Q: The target is the MPN domain of UPF0758 protein Mbur_0382 from Methanococcoides burtonii.

Target sequence: KIRSANDVYSLLYPRHRELKKEHLTALYLDTKNNIIKEEVISIGSLNANIVHPREVFKSALMESSASVILTHNHPSGDPAPSREDIAVTEKLVEGGKILGISVLDHVIIGDGRYVSLKEEGYI

Starting minibinder: MTEEELEELLEREWERLSGSEASELELKAARNVRRSWRDIPDAERFEELVREAFEIVREVEER

This is the structural model for those sequences.
């Protein structure tokens, strides 16, 4: 069950710390914030022209998800969001509003640190 | 975008549905469009998202 951005970080950091490329992952949640599916959406640098709402929300609808949390790692170890990270997030938040599937957060995983775009006010 | 333009967009998407009854997901998407259009100020981006949303719903339901 996910209660905070730290829960996302704790879950995924051990699995993502060795990755050499960015992996954008969607965590699909039920109404009680239990993870019902984890799916890698994209590998490689995030780009709003490549990451489309269809890639995220088709699976969300098929799984009857209430919400989605986005996460990706920065191989550099620095979790500071890029403009593309913010742009991808904004596009997906807008798509979620139309489809009725809330994007609750986007957690960027660095080395021993994370940034929550919700906590930073981007969401 | 004006409320009249919003309703015209929804009517176009609804006419694409006219050969079948609207599903619960399509009805939900339409309600969400009416609730959220003021939150997405770029009309062209909004129209693209709406079209894509209805296409996604139809694709999921065709399985």
């Amino acid at each position: 069950k996910i209660r905070s951005a730290n829960d996302v970080y704790s879950l995924l950091y051990p699995r993502h710390r060795e990755l050499k490329k960015e992996h954008l992952t969607a965590l699909y949640l039920d109404t009680k914030n239990n993870i019902i599916k984890e799916e890698v959406i994209s590998i490689g640098s995030l780009n709003a022209n490549i990451v489309h709402p269809r890639e995220v929300f088709k699976s969300a609808l098929m799984e009857s998800s209430a919400s989605v949390i986005l996460t990706h790692n920065h191989p550099s170890g620095d979790p500071a969001p890029s403009r593309e990270d913010i742009a991808v997030t904004e596009k997906l938040v807008e798509g979620g509003k139309i489809l009725g599937i809330s994007v609750l957060d986007h957690v960027i995983i660095g080395d021993g640190r994370y940034v929550s775009l919700k906590e930073e006010g981007y969401i | 975008m004006t409320e009249e333009e919003l309703e015209e967009l929804l009517e176009r998407e609804w006419e694409r549905l006219s050969g079948s009854e609207a599903s619960e997901l399509e009805l939900k998407a339409a309600r969400n469009v009416r609730r959220s259009w003021r939150d997405i100020p770029d009309a062209e981006r909004f129209e693209e998202l709406v079209r894509e949303a209805f296409e996604i719903v139809r694709e999921v339901e065709e399985r």

A: All structures and effects on binding described here are computed predictions, not laboratory measurements.

Q: The first candidate is N32->S/R45->M/E61->D/R63->Q. Binder N32 rests on target I98 and hydrogen-bonds to its backbone, R45 forms a salt bridge with target E94, R63 sits near the like-charged target K58, and E61 has no lasting contact. What happens?

A: It comes out behind in the prediction, with no reliable placement on the target. Losing the salt bridge may contribute, but the four edits cannot be separated.

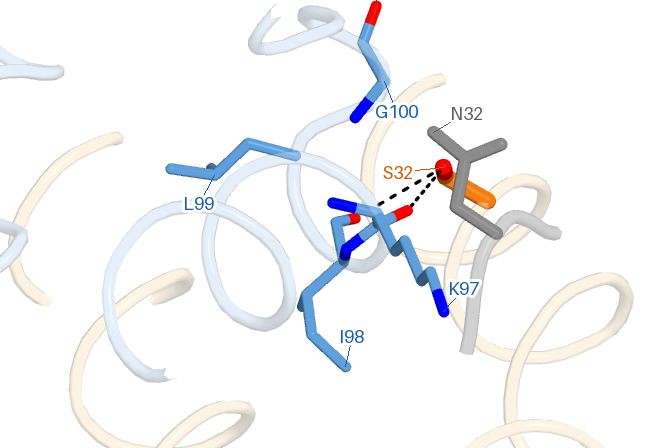
N32->S beside target K97 to G100, with the old side chain gray, the new one orange and target residues blue. Here and below, any dashes link polar atoms that lie close in one sampled model; the text follows the consensus of the predictions, so the two can differ.

Q: What about L25->V/V60->L? Binder L25 grazes target L61, while V60, in helix 3, lies against target K58, L61 and M62.

A: The pair is expected to hurt. No clear binding arrangement emerges. Both edits keep hydrophobic side chains, so size or shape may matter near this patch.

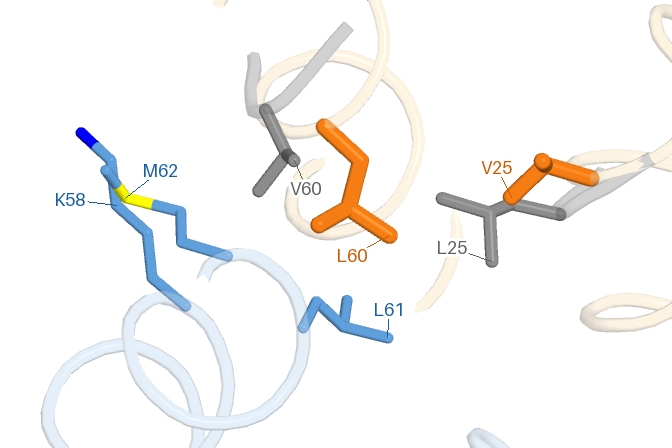
V60->L and L25->V laid onto the earlier pose, near target K58, L61 and M62.

Q: And E11->D/K28->R? Binder E11 is off the interface, and K28 brushes target L99 and G100.

A: The prediction is about level, so the starting sequence remains the working design. R28 only skims target L61 and L99, and binder E59 loses its packing against target K58. Both edits preserve charge, which may explain the similar result.

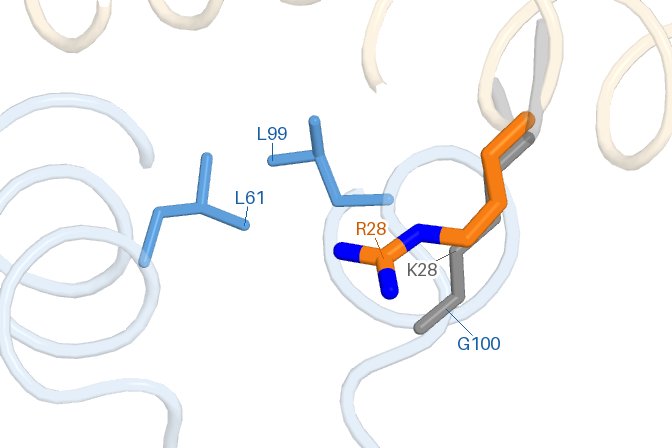
K28->R near target L61, L99 and G100.

Q: Suppose it is K28->R/R63->Q, changing that same lysine and the arginine near target K58?

A: This comes out ahead in the prediction and becomes the working design. Q63 settles against target M62, while R28 still makes only glancing contacts. Removing a positive charge beside target K58 is the likelier explanation, although that edit is not isolated.

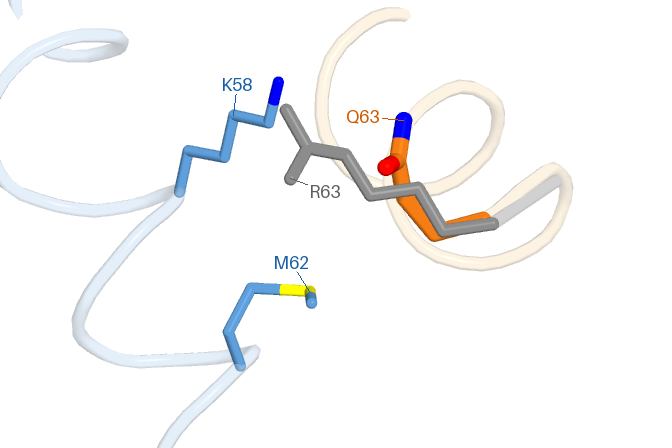
R63->Q with target K58 and M62.

Q: How does N32->Q/V33->L fare? In helix 2, N32 bonds to the backbone of target I98, and V33 lightly touches that residue.

A: It falls behind, and the model cannot place the binder with confidence. The longer side chains may fit poorly where this helix approaches the target backbone.

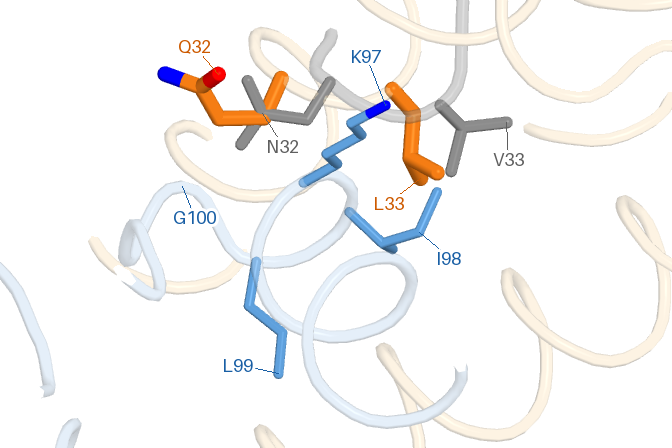
N32->Q and V33->L beside target K97 to G100.

Q: Next is R28->V/I40->A/A53->F/I56->Y. Binder R28 skims target L99 to I101, I40 meets target E94 and I98, A53 meets target L99, and I56 lies along target R54 and K58.

A: These edits are expected to hurt badly, and no dependable complex is predicted. Plausibly, the aromatic rings crowd helix 3 against the target while alanine at 40 gives up useful packing.

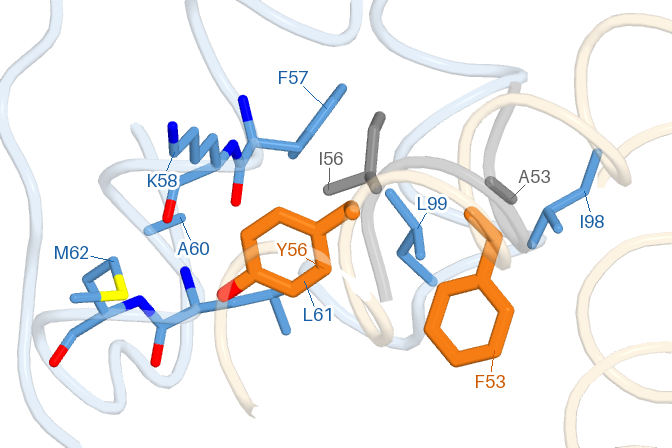
I56->Y and A53->F laid onto the earlier pose, near target F57, K58, L61 and L99.

Q: What does S18->G do, at a loop position with no regular target contact?

A: It makes little predicted difference and is not kept here. The glycine also stays off the interface.

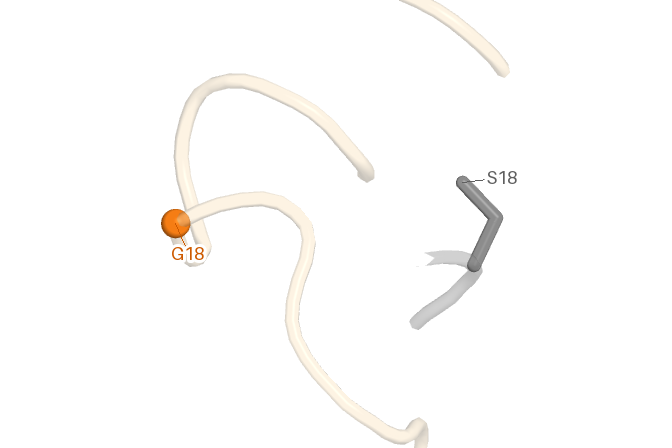
S18->G, with the old binder laid onto the new pose and no target residue close enough to draw.

Q: Then E26->M/A30->I/D39->E, all in helix 2? Only D39 reaches the target, just grazing K97 in the working design.

A: The combination is expected to help and is carried forward. E39 forms a salt bridge with target K97, though binder I40 slips off target I98. Glutamate's extra reach probably suits the lysine, but M26 and I30 could contribute without touching the target.

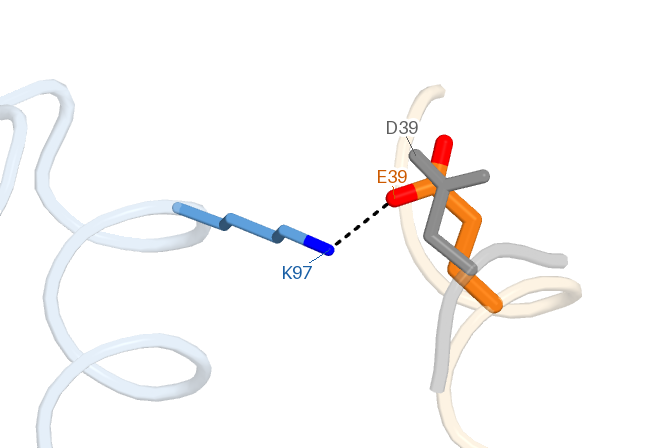
D39->E with target K97.

Q: Consider I56->D/V57->M/E59->W/V60->M. Binder I56 lies against target R54 and K58, and E59 pairs with their charges. V57 brushes target L61 and L99, and V60 rests on target L61 and M62.

A: It comes out far behind in the prediction, without a trustworthy binding position. Tryptophan cannot replace the salt bridges, and aspartate puts a charge where a hydrophobic side chain sat, so either could be costly.

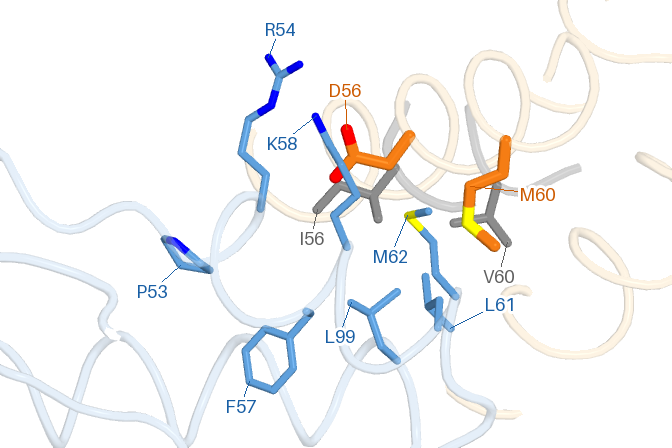
I56->D and V60->M near target R54, K58, L61 and M62.

Q: What of P41->D/F46->V? Binder P41 is in a loop away from the contacts, and F46 leans on target I98.

A: This is expected to hurt. Neither new residue engages the target. Binder N32 leaves target I98 for G100, while binder S36 and E39 gain packing against target K97. Valine seems too short to cover I98, though losing proline may also loosen the loop.

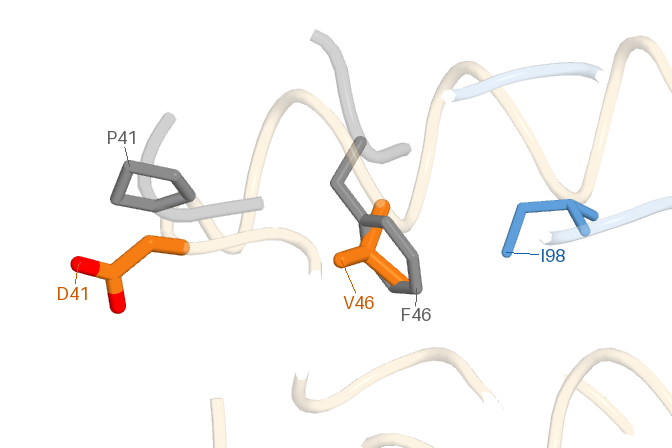
F46->V and P41->D with target I98.

Q: And A29->L/V33->I? In helix 2, A29 scarcely reaches target I98, while V33 now sits against it.

A: The pair comes out ahead in the prediction and joins the working design. L29 covers target I98 and L99, and I33 keeps the I98 contact. Binder I40 regains target I98, E39 lies along target K97, and N32 shifts its backbone bond to target L99. Fuller burial of the hydrophobic patch is the likely benefit.

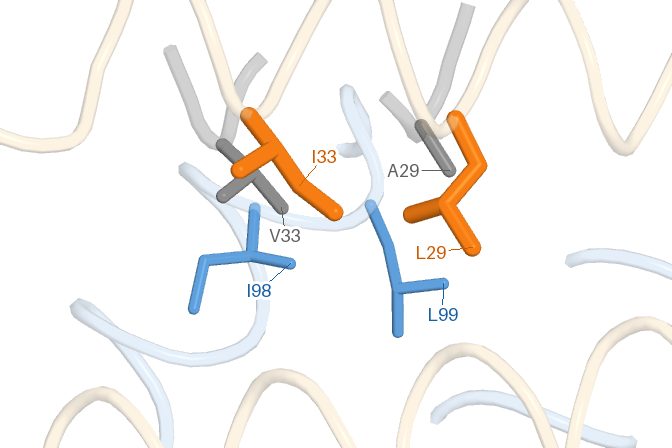
A29->L and V33->I with target I98 and L99.

Q: How about L29->W/S36->F/E52->Y/A53->E? Binder L29 touches target I98 and L99, while S36, E52 and A53 touch target K97, P53 and L99, respectively.

A: A large setback is predicted, with the binder's placement uncertain. The bulky rings may not fit, and glutamate at 53 would bring a charge against a hydrophobic leucine.

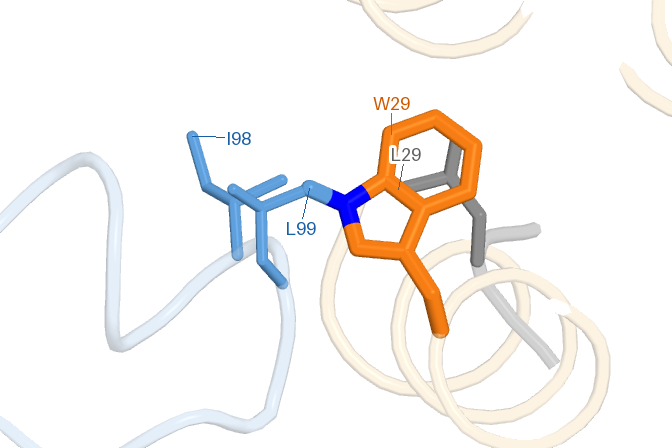
L29->W with target I98 and L99.

Q: What does N32->S do alone, replacing the asparagine bonded to the backbone of target L99?

A: It comes out about even and is set aside. S32 hydrogen-bonds to the backbone of target K97, I98 and G100. Serine appears to fit, but extra bonds need not improve predicted binding.

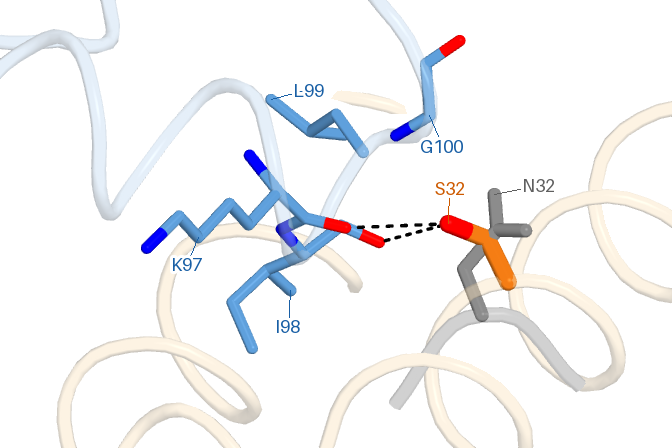
N32->S beside target K97 to G100.

Q: And N32->H/R45->E? Binder N32 has that same backbone bond, while R45 lies against target K91 and E94 and forms a salt bridge with the latter.

A: This is expected to hurt greatly. H32 touches target G100 without the backbone bond, E45 faces the negative target E94, and binder E39 loses its hold on target K97. Charge repulsion and lost polar contacts probably combine.

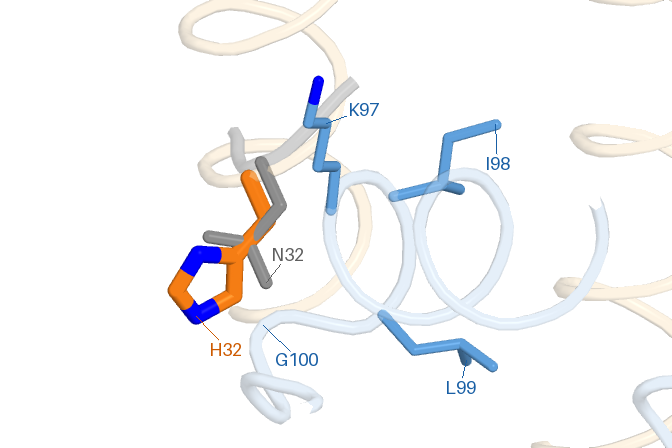
N32->H beside target K97 to G100.

Q: What follows from L29->F/S36->Q? Binder L29 covers target I98 and L99, and S36 rests against target K97.

A: The candidate falls behind in the prediction. F29 keeps leucine's partners, but Q36 only grazes target K97, and binder E39 loses its salt bridge there. Binder N32 switches to the backbone of target K97 and I98. The larger side chains may nudge helix 2 out of position.

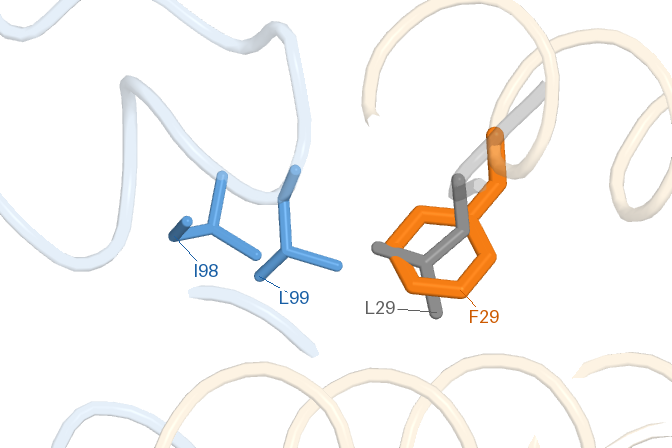
L29->F with target I98 and L99.

Q: Then N32->S/A43->E/A53->G/E62->A? Binder N32 bonds to the backbone of target L99, A53 sits against that leucine, and the other two are off the interface.

A: The predicted result hardly moves, so the working design stands. S32 again bonds to the target backbone, while G53 nearly loses target L99. These edits may be neutral or may offset one another.

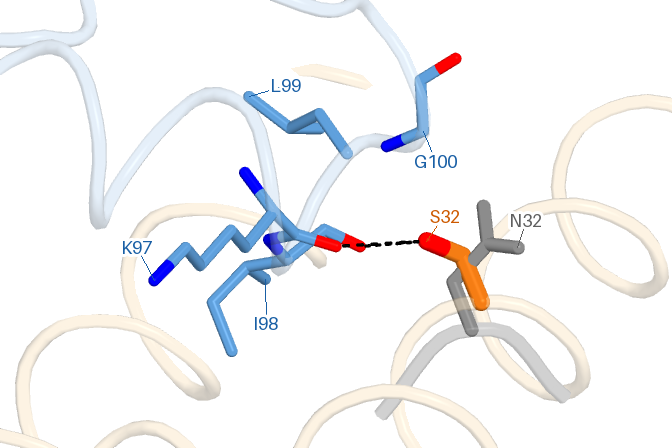
N32->S with target K97, I98, L99 and G100.

Q: What about L10->I/E15->R/A22->P/N32->S? Only N32 contacts the target, through the L99 backbone. The others sit in helix 1 and the following loop.

A: Together they are expected to help, and all are kept. S32 bonds to the backbone of target K97, I98 and G100, while binder I33 loses target I98. Since serine alone changes little, the other edits may support the binder's fold, but the contacts do not explain the gain.

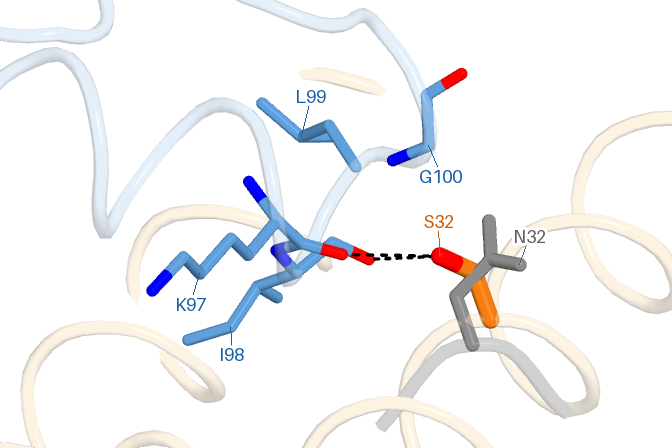
N32->S near target K97 to G100.

Q: Does E8->A matter? This helix 1 glutamate has no persistent target contact.

A: The prediction is essentially unchanged, and the edit is dropped. Alanine does not engage the target either.

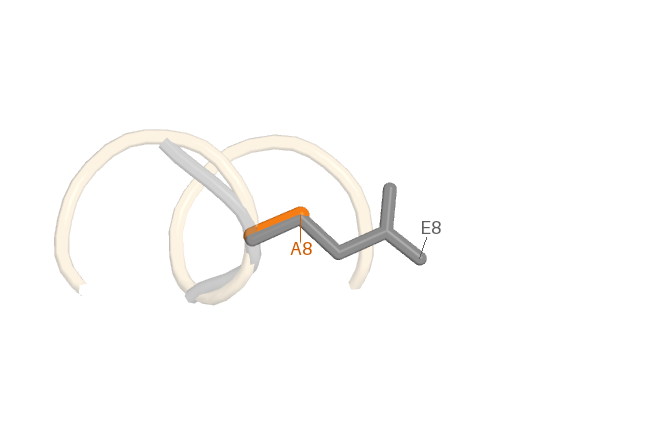
E8->A, with no target residue close enough to draw.

Q: And S18->G on the present working design, where that loop serine still lies off the interface?

A: This time it comes out ahead in the prediction and is kept. G18 gains no target contact, so the interface offers no explanation. Given its earlier neutral result, any benefit may depend on intervening edits, such as the nearby binder P22.

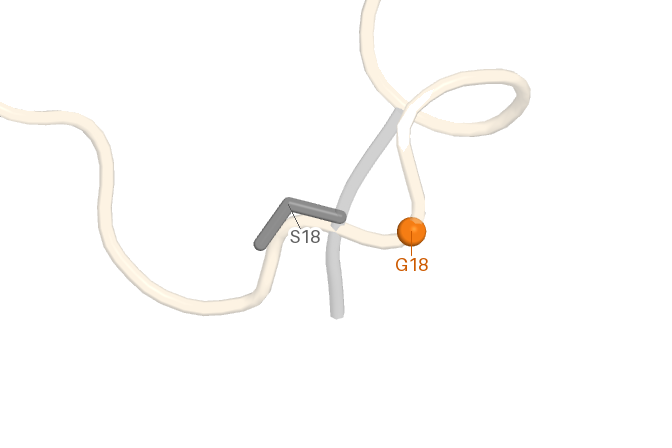
S18->G, with no target residue near enough to show.

Q: Which design is best overall?

A: The one just reached, which is predicted to be far ahead of the start. It carries L10->I/E15->R/S18->G/A22->P/E26->M/K28->R/A29->L/A30->I/N32->S/V33->I/D39->E/R63->Q, and its interface is modelled with confidence.

Final sequence: MTEEELEELIEREWRRLGGSEPSELMLRLIRSIRRSWREIPDAERFEELVREAFEIVREVEEQ

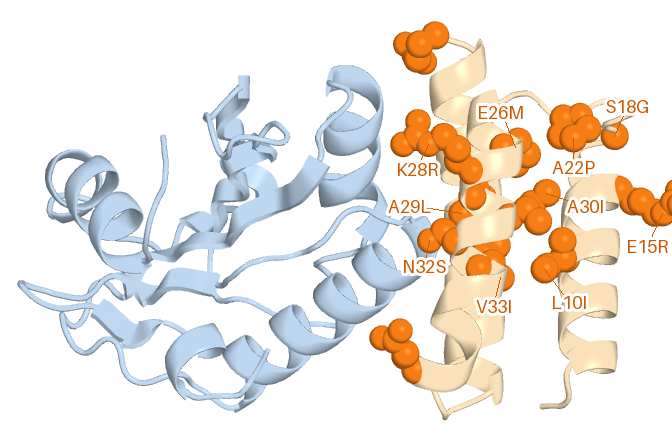
The final complex, with the target pale blue, the binder pale orange and side chains that differ from the start as orange spheres.

Q: What does this target want from a binder?

A: The predictions favor hydrophobic cover over target I98 and L99, supplied by binder L29, I40, F46, L49, V50 and a small A53. Beside that patch, they favor a compact hydrogen-bonding residue at binder position 32, serine or asparagine, to meet the target backbone. Along helix 3, binder E52 meets target P53 and the R54 backbone, I56 lies along target R54 and K58, and V60 covers target L61 and M62.

Around these contacts, they favor complementary charges: binder E39 for target K97, binder R45 for target E94, and binder E55 and E59 for the basic patch of target R54 and K58. A neutral glutamine at binder position 63 appears to suit that patch's edge.

Candidates come out behind when they put aromatic bulk at binder positions 29, 53 or 56, enlarge 32 or 36, shrink I40 or F46, place charges at 53 or 56, or remove salt bridges. Those edits all come in groups, so each is a caution rather than an isolated effect.